Mutating a minibinder against a polyhydroxyalkanoic acid system protein

The target is a polyhydroxyalkanoic acid system protein from Cellvibrionales: MSSISISKSHNMSNMQLQSLVEGLGRDLQLKYGGNYQIKDNLVTYTYSGIKAQISFDKLEVNIQASLGFMMTAFKGAIEEKINLYLEEKIS

The starting binder, and first baseline, is: SSIRRLVRRLLRETERLQRDIIRDVLRRLRRRRRREEEEEEEEEEEEEEEEEEEELTDEEIERLILAVEIVTAIAGYVVAFIVVARRARQ

The predicted pose of the binder on its target:
Amino acid sequence: MSSISISKSHNMSNMQLQSLVEGLGRDLQLKYGGNYQIKDNLVTYTYSGIKAQISFDKLEVNIQASLGFMMTAFKGAIEEKINLYLEEKIS
Amino acid sequence: SSIRRLVRRLLRETERLQRDIIRDVLRRLRRRRRREEEEEEEEEEEEEEEEEEEELTDEEIERLILAVEIVTAIAGYVVAFIVVARRARQ
């Protein structure tokens, strides 16, 4: 079993985090469909057998997406490109 | 209004990243299938074991691509908020 896991430090305020939490699932649902649920600092999004969980605390954002069966080479390549993008934009 | 332009630009850049990642995944899948075909033509003397667990079905490939689309969109959304948050504090 493999999943994509990405973490990034942030310096958003509680109000900014609240706005992100409230908008993320809705915008994903509008763009792709599916369903989302918000509990405390966790957004859970599901669509077509894909489950993504986005959690937030004072210091970090954590993104996990379940892929079912996925080869390690694909997971690593995907995570690397996303992490490079995050570092480029949030450095 | 300049913040709206920034957000729009960041979202467009996220869509570009999404497409780039999907292209790379598809290229990897094509190279992998081609290599497996070439290996079938090269005989090996060891006992054969069927390796069905490592090949992705068409449904699994579609799900992988969809997962990439979703994860990348989430990452881009998070980036947009963090970048805007930094500008709002200045």

All structures here are computed, and every verdict on binding comes from a prediction about the interface, not from a measurement.

Step 1. Q: Judge the binder with isoleucine in place of Leu56 and phenylalanine in place of Ala75: does predicted binding drop? A: Yes, it drops, and the baseline stays. Loop position 56 only grazes the target either way. On the binder's second helix, Phe75 presses on target Ile4, Ile6, Ile63, Ile82 and Leu86, where alanine made little contact. Binder Ile70 loses target Ile50, so the ring may be wedging the helix out of position.

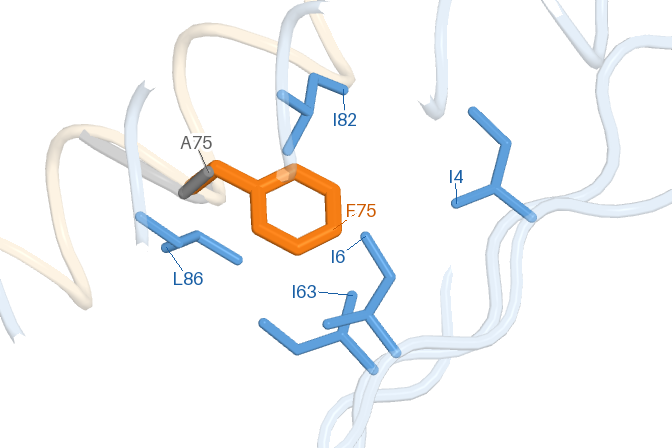
Phenylalanine in place of Ala75 near target Ile4, Ile6, Ile63, Ile82 and Leu86, with the old side chain gray, the new one orange and target residues blue. In every panel, a dashed line is a polar contact in that particular model; some don't hold up in repeat predictions, and the text doesn't count them.

Step 2. Q: True or false: alanine in place of both Val79 and Arg89 would favor predicted binding. A: False; it is about unchanged, and the baseline stays. Val79 lies against target Tyr85, Lys89 and Ile90, while alanine keeps only Ile90. Binder position 89 gives up its hydrogen bond to the backbone of target Asn11. The lost contacts appear dispensable.

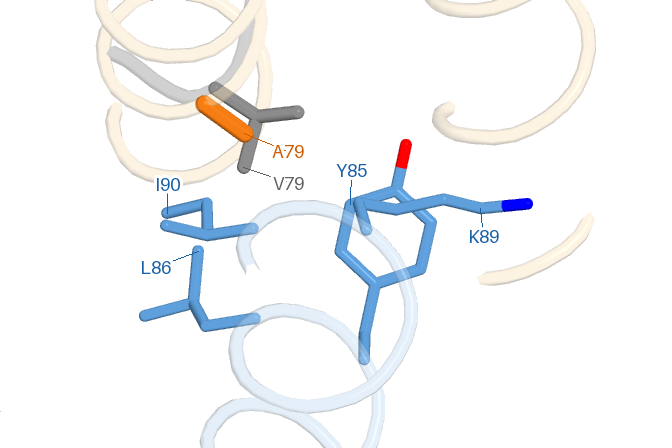
Alanine in place of Val79, with target Tyr85, Leu86, Lys89 and Ile90.

Step 3. Q: With lysine in place of Thr14 and arginine in place of Tyr77, would the binder be a stronger or weaker candidate? A: Neither; it is predicted to be equivalent, so the baseline holds. On the first helix, Lys14 trades a hydrogen bond to target Tyr85 for a spot near the like-charged target Lys31. Arg77 loses the ring's packing on target Leu20 and Gly23 but keeps Leu24 and forms a salt bridge with Asp27, which may compensate.

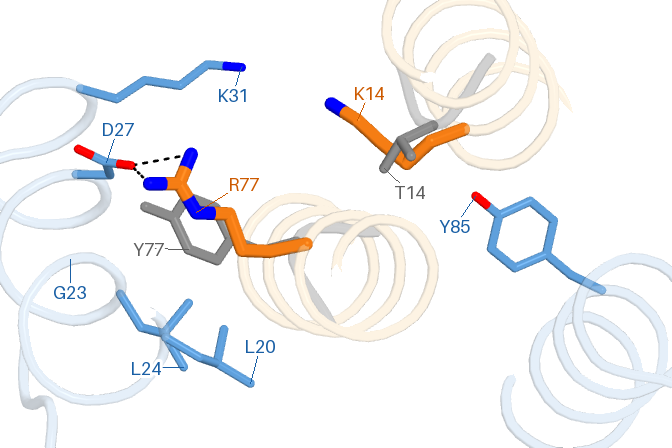
Arginine in place of Tyr77 and lysine in place of Thr14, with target Leu20, Gly23, Leu24, Asp27, Lys31 and Tyr85.

Step 4. Q: Judge tyrosine in place of Thr14 with glutamine in place of Ala88: does predicted binding drop? A: No, it holds steady, and neither is kept. Tyr14 hydrogen-bonds to target Lys31 and, through its backbone, still to Tyr85. Gln88 turns a glancing contact with target Gln16 into a hydrogen bond. These gains may be offset as binder Ile74 and Tyr77 lose target Leu28 and Leu20, respectively.

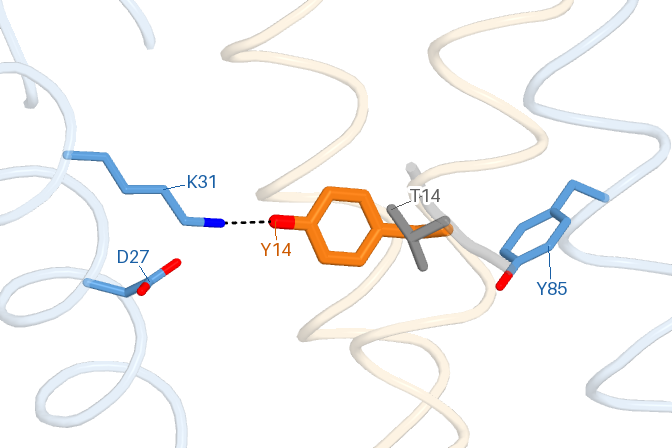
Tyrosine in place of Thr14, with target Asp27, Lys31 and Tyr85.

Step 5. Q: True or false: glutamine in place of Arg63 and glutamate in place of Phe81 would favor predicted binding. A: False; it is essentially unaffected, and the baseline stands. Arg63 only skims a target loop, whereas Gln63 bonds to the backbone of Ser48 there and rests on Ile50. Glu81 keeps target Leu20 but loses Ser19, so a ring seems optional at this position.

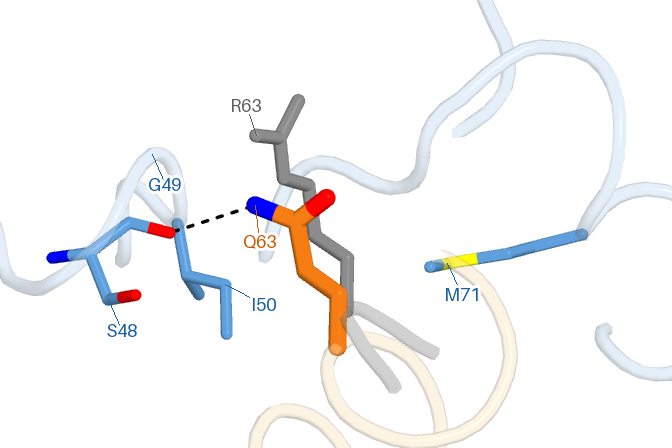
Glutamine in place of Arg63, with target Ser48, Gly49, Ile50 and Met71.

Step 6. Q: Would arginine in place of Val78 and leucine in place of Phe81 make a stronger or weaker candidate? A: Much weaker, the prediction says, and both are discarded. Val78 sits against target Val61, and Phe81 against Ser19 and Leu20, but the variant cannot be placed reliably. Since position 81 tolerates glutamate, the likelier cause is a long, charged arginine in a hydrophobic site.

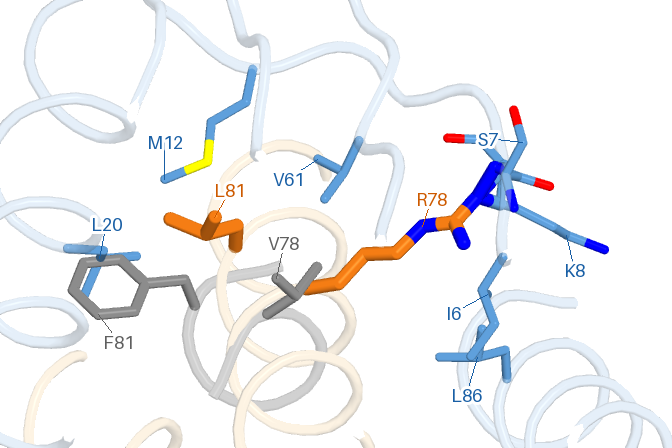
Arginine in place of Val78 and leucine in place of Phe81, with target residues including Ile6, Met12, Leu20, Val61 and Leu86.

Step 7. Q: Judge valine in place of Glu53 with aspartate in place of Ala73: does predicted binding drop? A: No, it climbs, and this becomes the baseline. Glu53, in the binder's loop, has no lasting contact, while valine reaches target Phe74. Asp73 keeps alanine's packing on target Tyr32, adds a hydrogen bond to it and forms a salt bridge with Lys31. A short acid suits those neighbors, though either mutation could supply the gain.

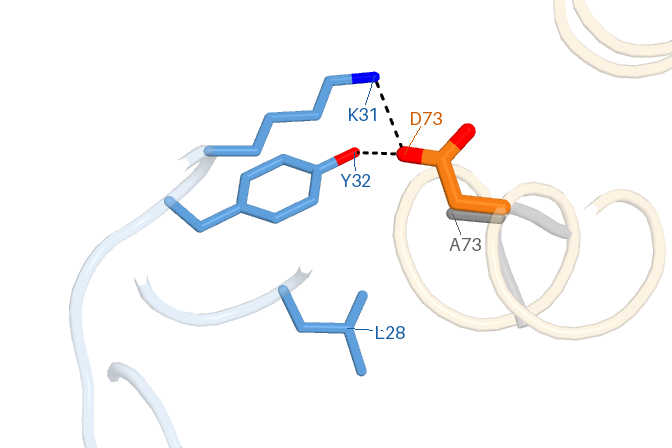
Aspartate in place of Ala73, with target Leu28, Lys31 and Tyr32.

Step 8. Q: True or false: serine in place of Arg63 and tyrosine in place of Val79 would favor predicted binding. A: False; they strongly disfavor it and are dropped. Ser63 loses the hydrogen bond that arginine now makes to the backbone of target Ser48. Tyr79 leaves target Tyr85 and Lys89 for Leu86, keeping Ile90. Alanine sheds the same contacts with no net penalty, so bulk may be the trouble, though serine could share the blame.

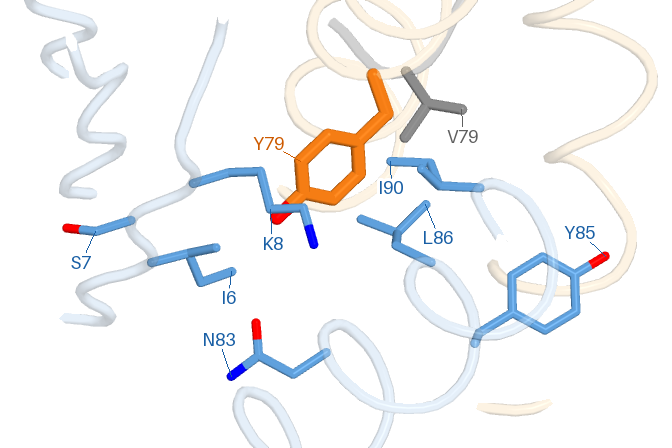
Tyrosine in place of Val79, with target residues including Ile6, Tyr85, Leu86 and Ile90.

Step 9. Q: Would aspartate in place of Glu13 and isoleucine in place of Val78 make a stronger or weaker candidate? A: Stronger, by prediction, and the pair joins the baseline. Asp13 retains the salt bridge to target Lys89 and now packs against that lysine as well as Tyr85. Binder Ile78 reaches target Leu20 and Ile63 instead of Val61, perhaps filling the hydrophobic space better. The gain comes even though binder Tyr77 loses its hydrogen bonds to target Gly23 and Asp27.

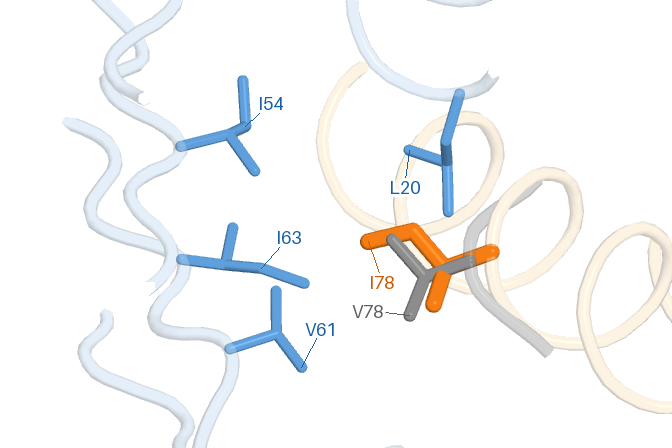
Isoleucine in place of Val78, with target Leu20, Ile54, Val61 and Ile63.

Step 10. Q: Judge phenylalanine in place of Thr14 with glutamine in place of Arg86: does predicted binding drop? A: Yes, sharply, so the baseline stays. Phe14 leans on target Tyr85, which threonine now only brushes, and position 86 has little contact either way. Binder Asp13 loses target Tyr85, and binder Ile21 and Val68 lose target Ile78. The ring may shift the helices, although tyrosine is tolerated there in an earlier baseline.

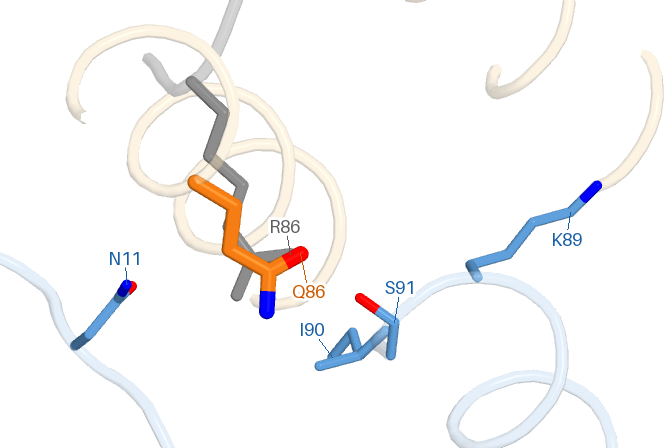
Glutamine in place of Arg86, with target Asn11, Lys89, Ile90 and Ser91.

Step 11. Q: True or false: phenylalanine in place of Thr14 and lysine in place of Glu69 would favor predicted binding. A: False; it falls steeply, and neither is kept. Phe14 again meets target Tyr85 as binder Asp13 loses it. Lys69 packs against target Tyr32 but lacks the backbone hydrogen bond Glu69 makes to it. Positive charge may also be unwelcome beside target Lys31.

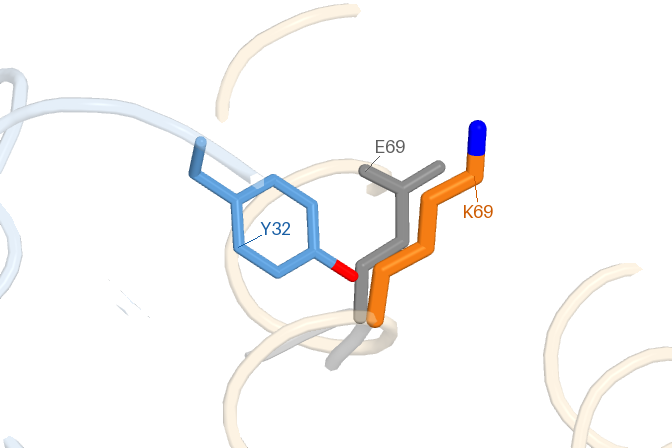
Lysine in place of Glu69, with target Tyr32.

Step 12. Q: Would phenylalanine in place of Thr14 and threonine in place of Tyr77 make a stronger or weaker candidate? A: Far weaker in the model, so the baseline remains. Phe14 now hardly meets target Tyr85. Thr77 keeps target Leu24 but appears too short for Leu20, Gly23 and Asp27. Phe14 is common to three large losses, which makes it suspect, but it is never tested alone.

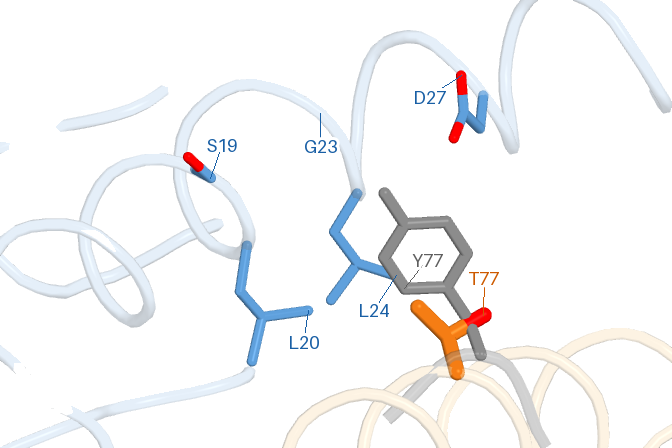
Threonine in place of Tyr77, with target Ser19, Leu20, Gly23, Leu24 and Asp27.

Step 13. Q: Judge glycine in place of Asp13 with glutamate in place of Arg89: does predicted binding drop? A: Yes, heavily, and both are set aside. Glycine gives up the salt bridge to target Lys89 and most contact with Tyr85, and it tends to loosen helices. Binder Glu89 gains a hydrogen bond to target Asn11, where arginine only grazes Gln16, evidently without making up the loss.

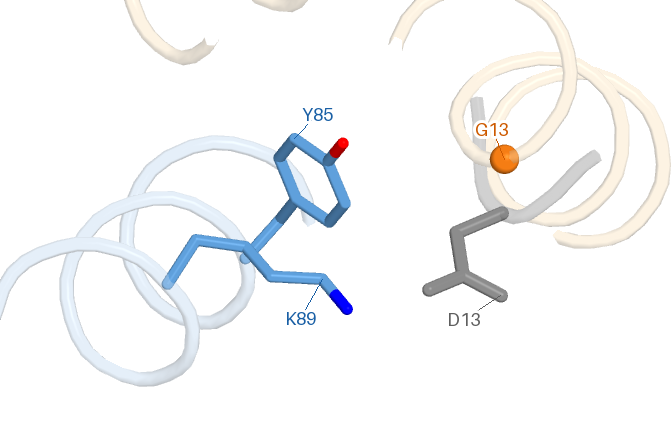
Glycine in place of Asp13, with target Tyr85 and Lys89.

Step 14. Q: True or false: methionine in place of Ile70 and valine in place of Ile74 would favor predicted binding. A: False; they disfavor it, and the baseline stays. Position 70 still meets target Tyr32, Tyr45 and Ile50, and position 74 still meets target Leu24, Leu28, Ile54 and Ile63. The contacts do not explain the loss, though flexible methionine or smaller valine may fit less snugly.

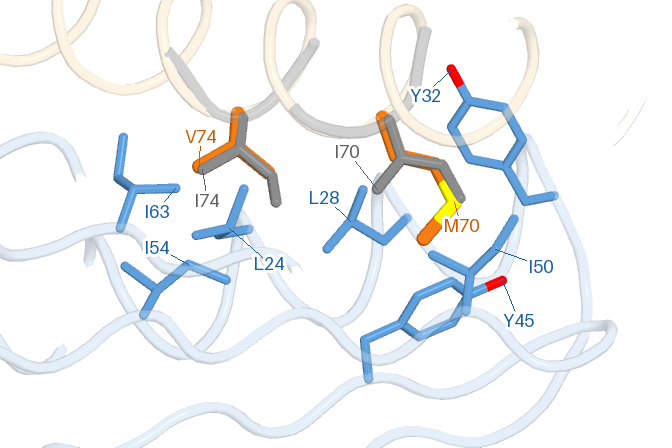
Valine in place of Ile74 and methionine in place of Ile70, with target Leu24, Leu28, Tyr32, Tyr45, Ile50, Ile54 and Ile63.

Step 15. Q: Would methionine in place of Asp13 and glycine in place of Glu60 make a stronger or weaker candidate? A: Much weaker, as computed, and neither is adopted. Met13 preserves the packing on target Tyr85 and Lys89 but cannot form the salt bridge, hinting that charge matters here. Gly60 also loses most of glutamate's contact with target Phe69 and may destabilize the second helix.

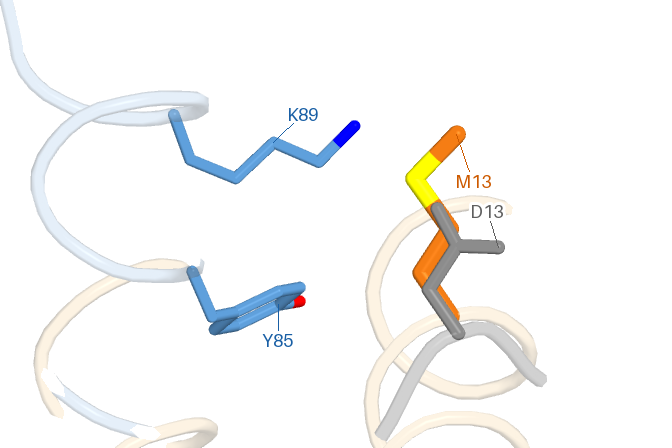
Methionine in place of Asp13, with target Tyr85 and Lys89.

Step 16. Q: Judge phenylalanine in place of Ile21 with isoleucine in place of Leu66: does predicted binding drop? A: Yes, by a wide margin, so the baseline holds. Phe21 keeps target Ile78 and Lys81 but exchanges Ile82 for Ala77. Ile66 keeps target Tyr47 while losing Tyr32 and Ile50. Both remain hydrophobic, which points to shape as the problem.

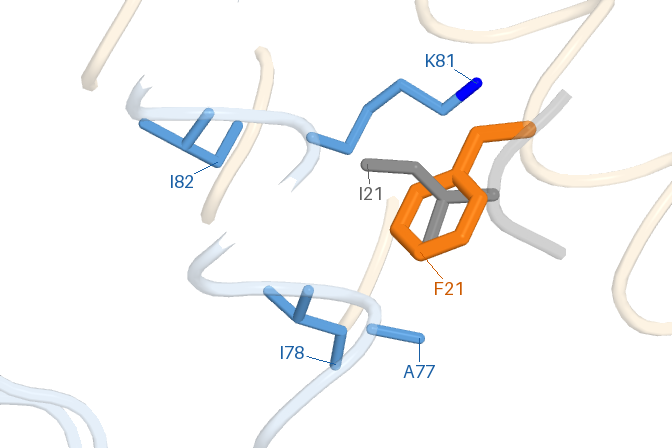
Phenylalanine in place of Ile21, with target Ala77, Ile78, Lys81 and Ile82.

Step 17. Q: True or false: glutamate in place of Leu17 and lysine in place of Val71 would favor predicted binding. A: False; they greatly disfavor it and are rejected. Leu17 lies against target Lys81 and Tyr85, and Val71 against target Ile4 and Ile82. The variant yields no trustworthy arrangement, plausibly because putting charges into these nonpolar contacts strips them of water.

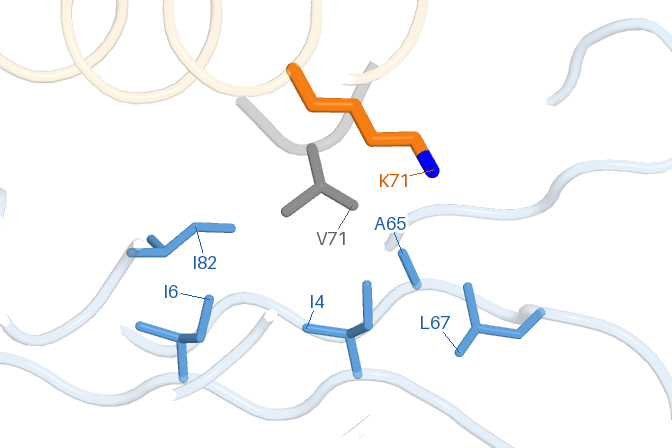
Lysine in place of Val71, laid onto the baseline's pose, with target Ile4, Ile6, Ala65, Leu67 and Ile82.

Step 18. Q: Would lysine in place of Leu10 and asparagine in place of Asp13 make a stronger or weaker candidate? A: Far weaker, by prediction, and the baseline stays. Lys10 loses leucine's faint contact with target Tyr85 and Lys89. Asn13 resembles aspartate in shape but is neutral, and it loses the salt bridge and most of its packing. All three uncharged replacements at position 13 accompany large losses, though each has a partner mutation.

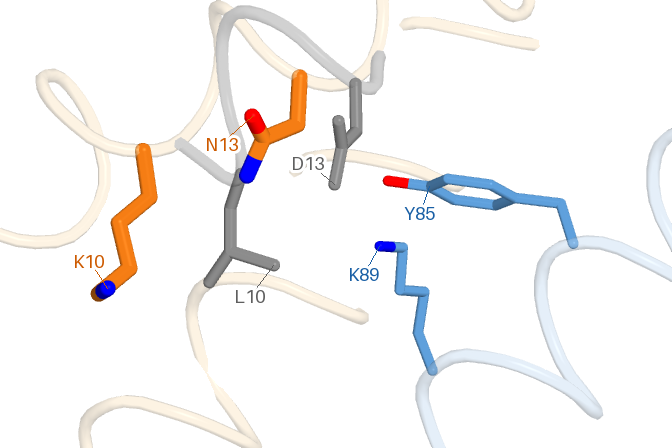
Asparagine in place of Asp13 and lysine in place of Leu10, with target Tyr85 and Lys89.

The best design is the baseline from step 9, carrying Asp13, Val53, Asp73 and Ile78. Its modelled interface is confident, and it is predicted to bind far better than the start: SSIRRLVRRLLRDTERLQRDIIRDVLRRLRRRRRREEEEEEEEEEEEEEEEEVEELTDEEIERLILAVEIVTDIAGYIVAFIVVARRARQ

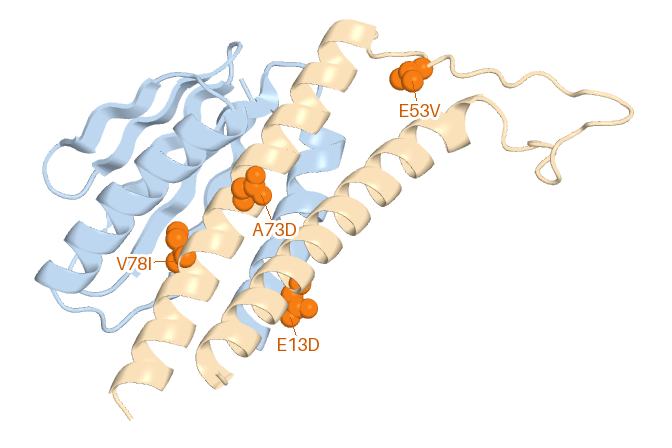
The final complex, with the target pale blue, the binder pale orange and side chains that differ from the start as orange spheres.

What does this target want from a binder? The predictions favor a closely fitted hydrophobic face on the second helix: Leu66 and Ile70 against target Tyr32 and Ile50, Val71 against target Ile4 and Ile82, and Ile74 and Ile78 against the patch formed by target Leu20, Leu24 and Ile63. The first helix adds Leu17 and Ile21 along the target helix bearing Lys81 and Tyr85. Two acids flank this core, Asp13 for target Lys89 and Asp73 for target Lys31 and Tyr32. Position 77 seems to need enough length to reach target Asp27, as tyrosine and arginine do, while 81, 88 and 89 look more forgiving.

Although the mutations all come in pairs, the predictions argue against charges at binder positions 17, 71 and 78, against neutralizing position 13, and against lysine at 69. They also discourage rings at 21, 75 and 79, phenylalanine at 14, and reshaping the side chains at 66, 70 and 74.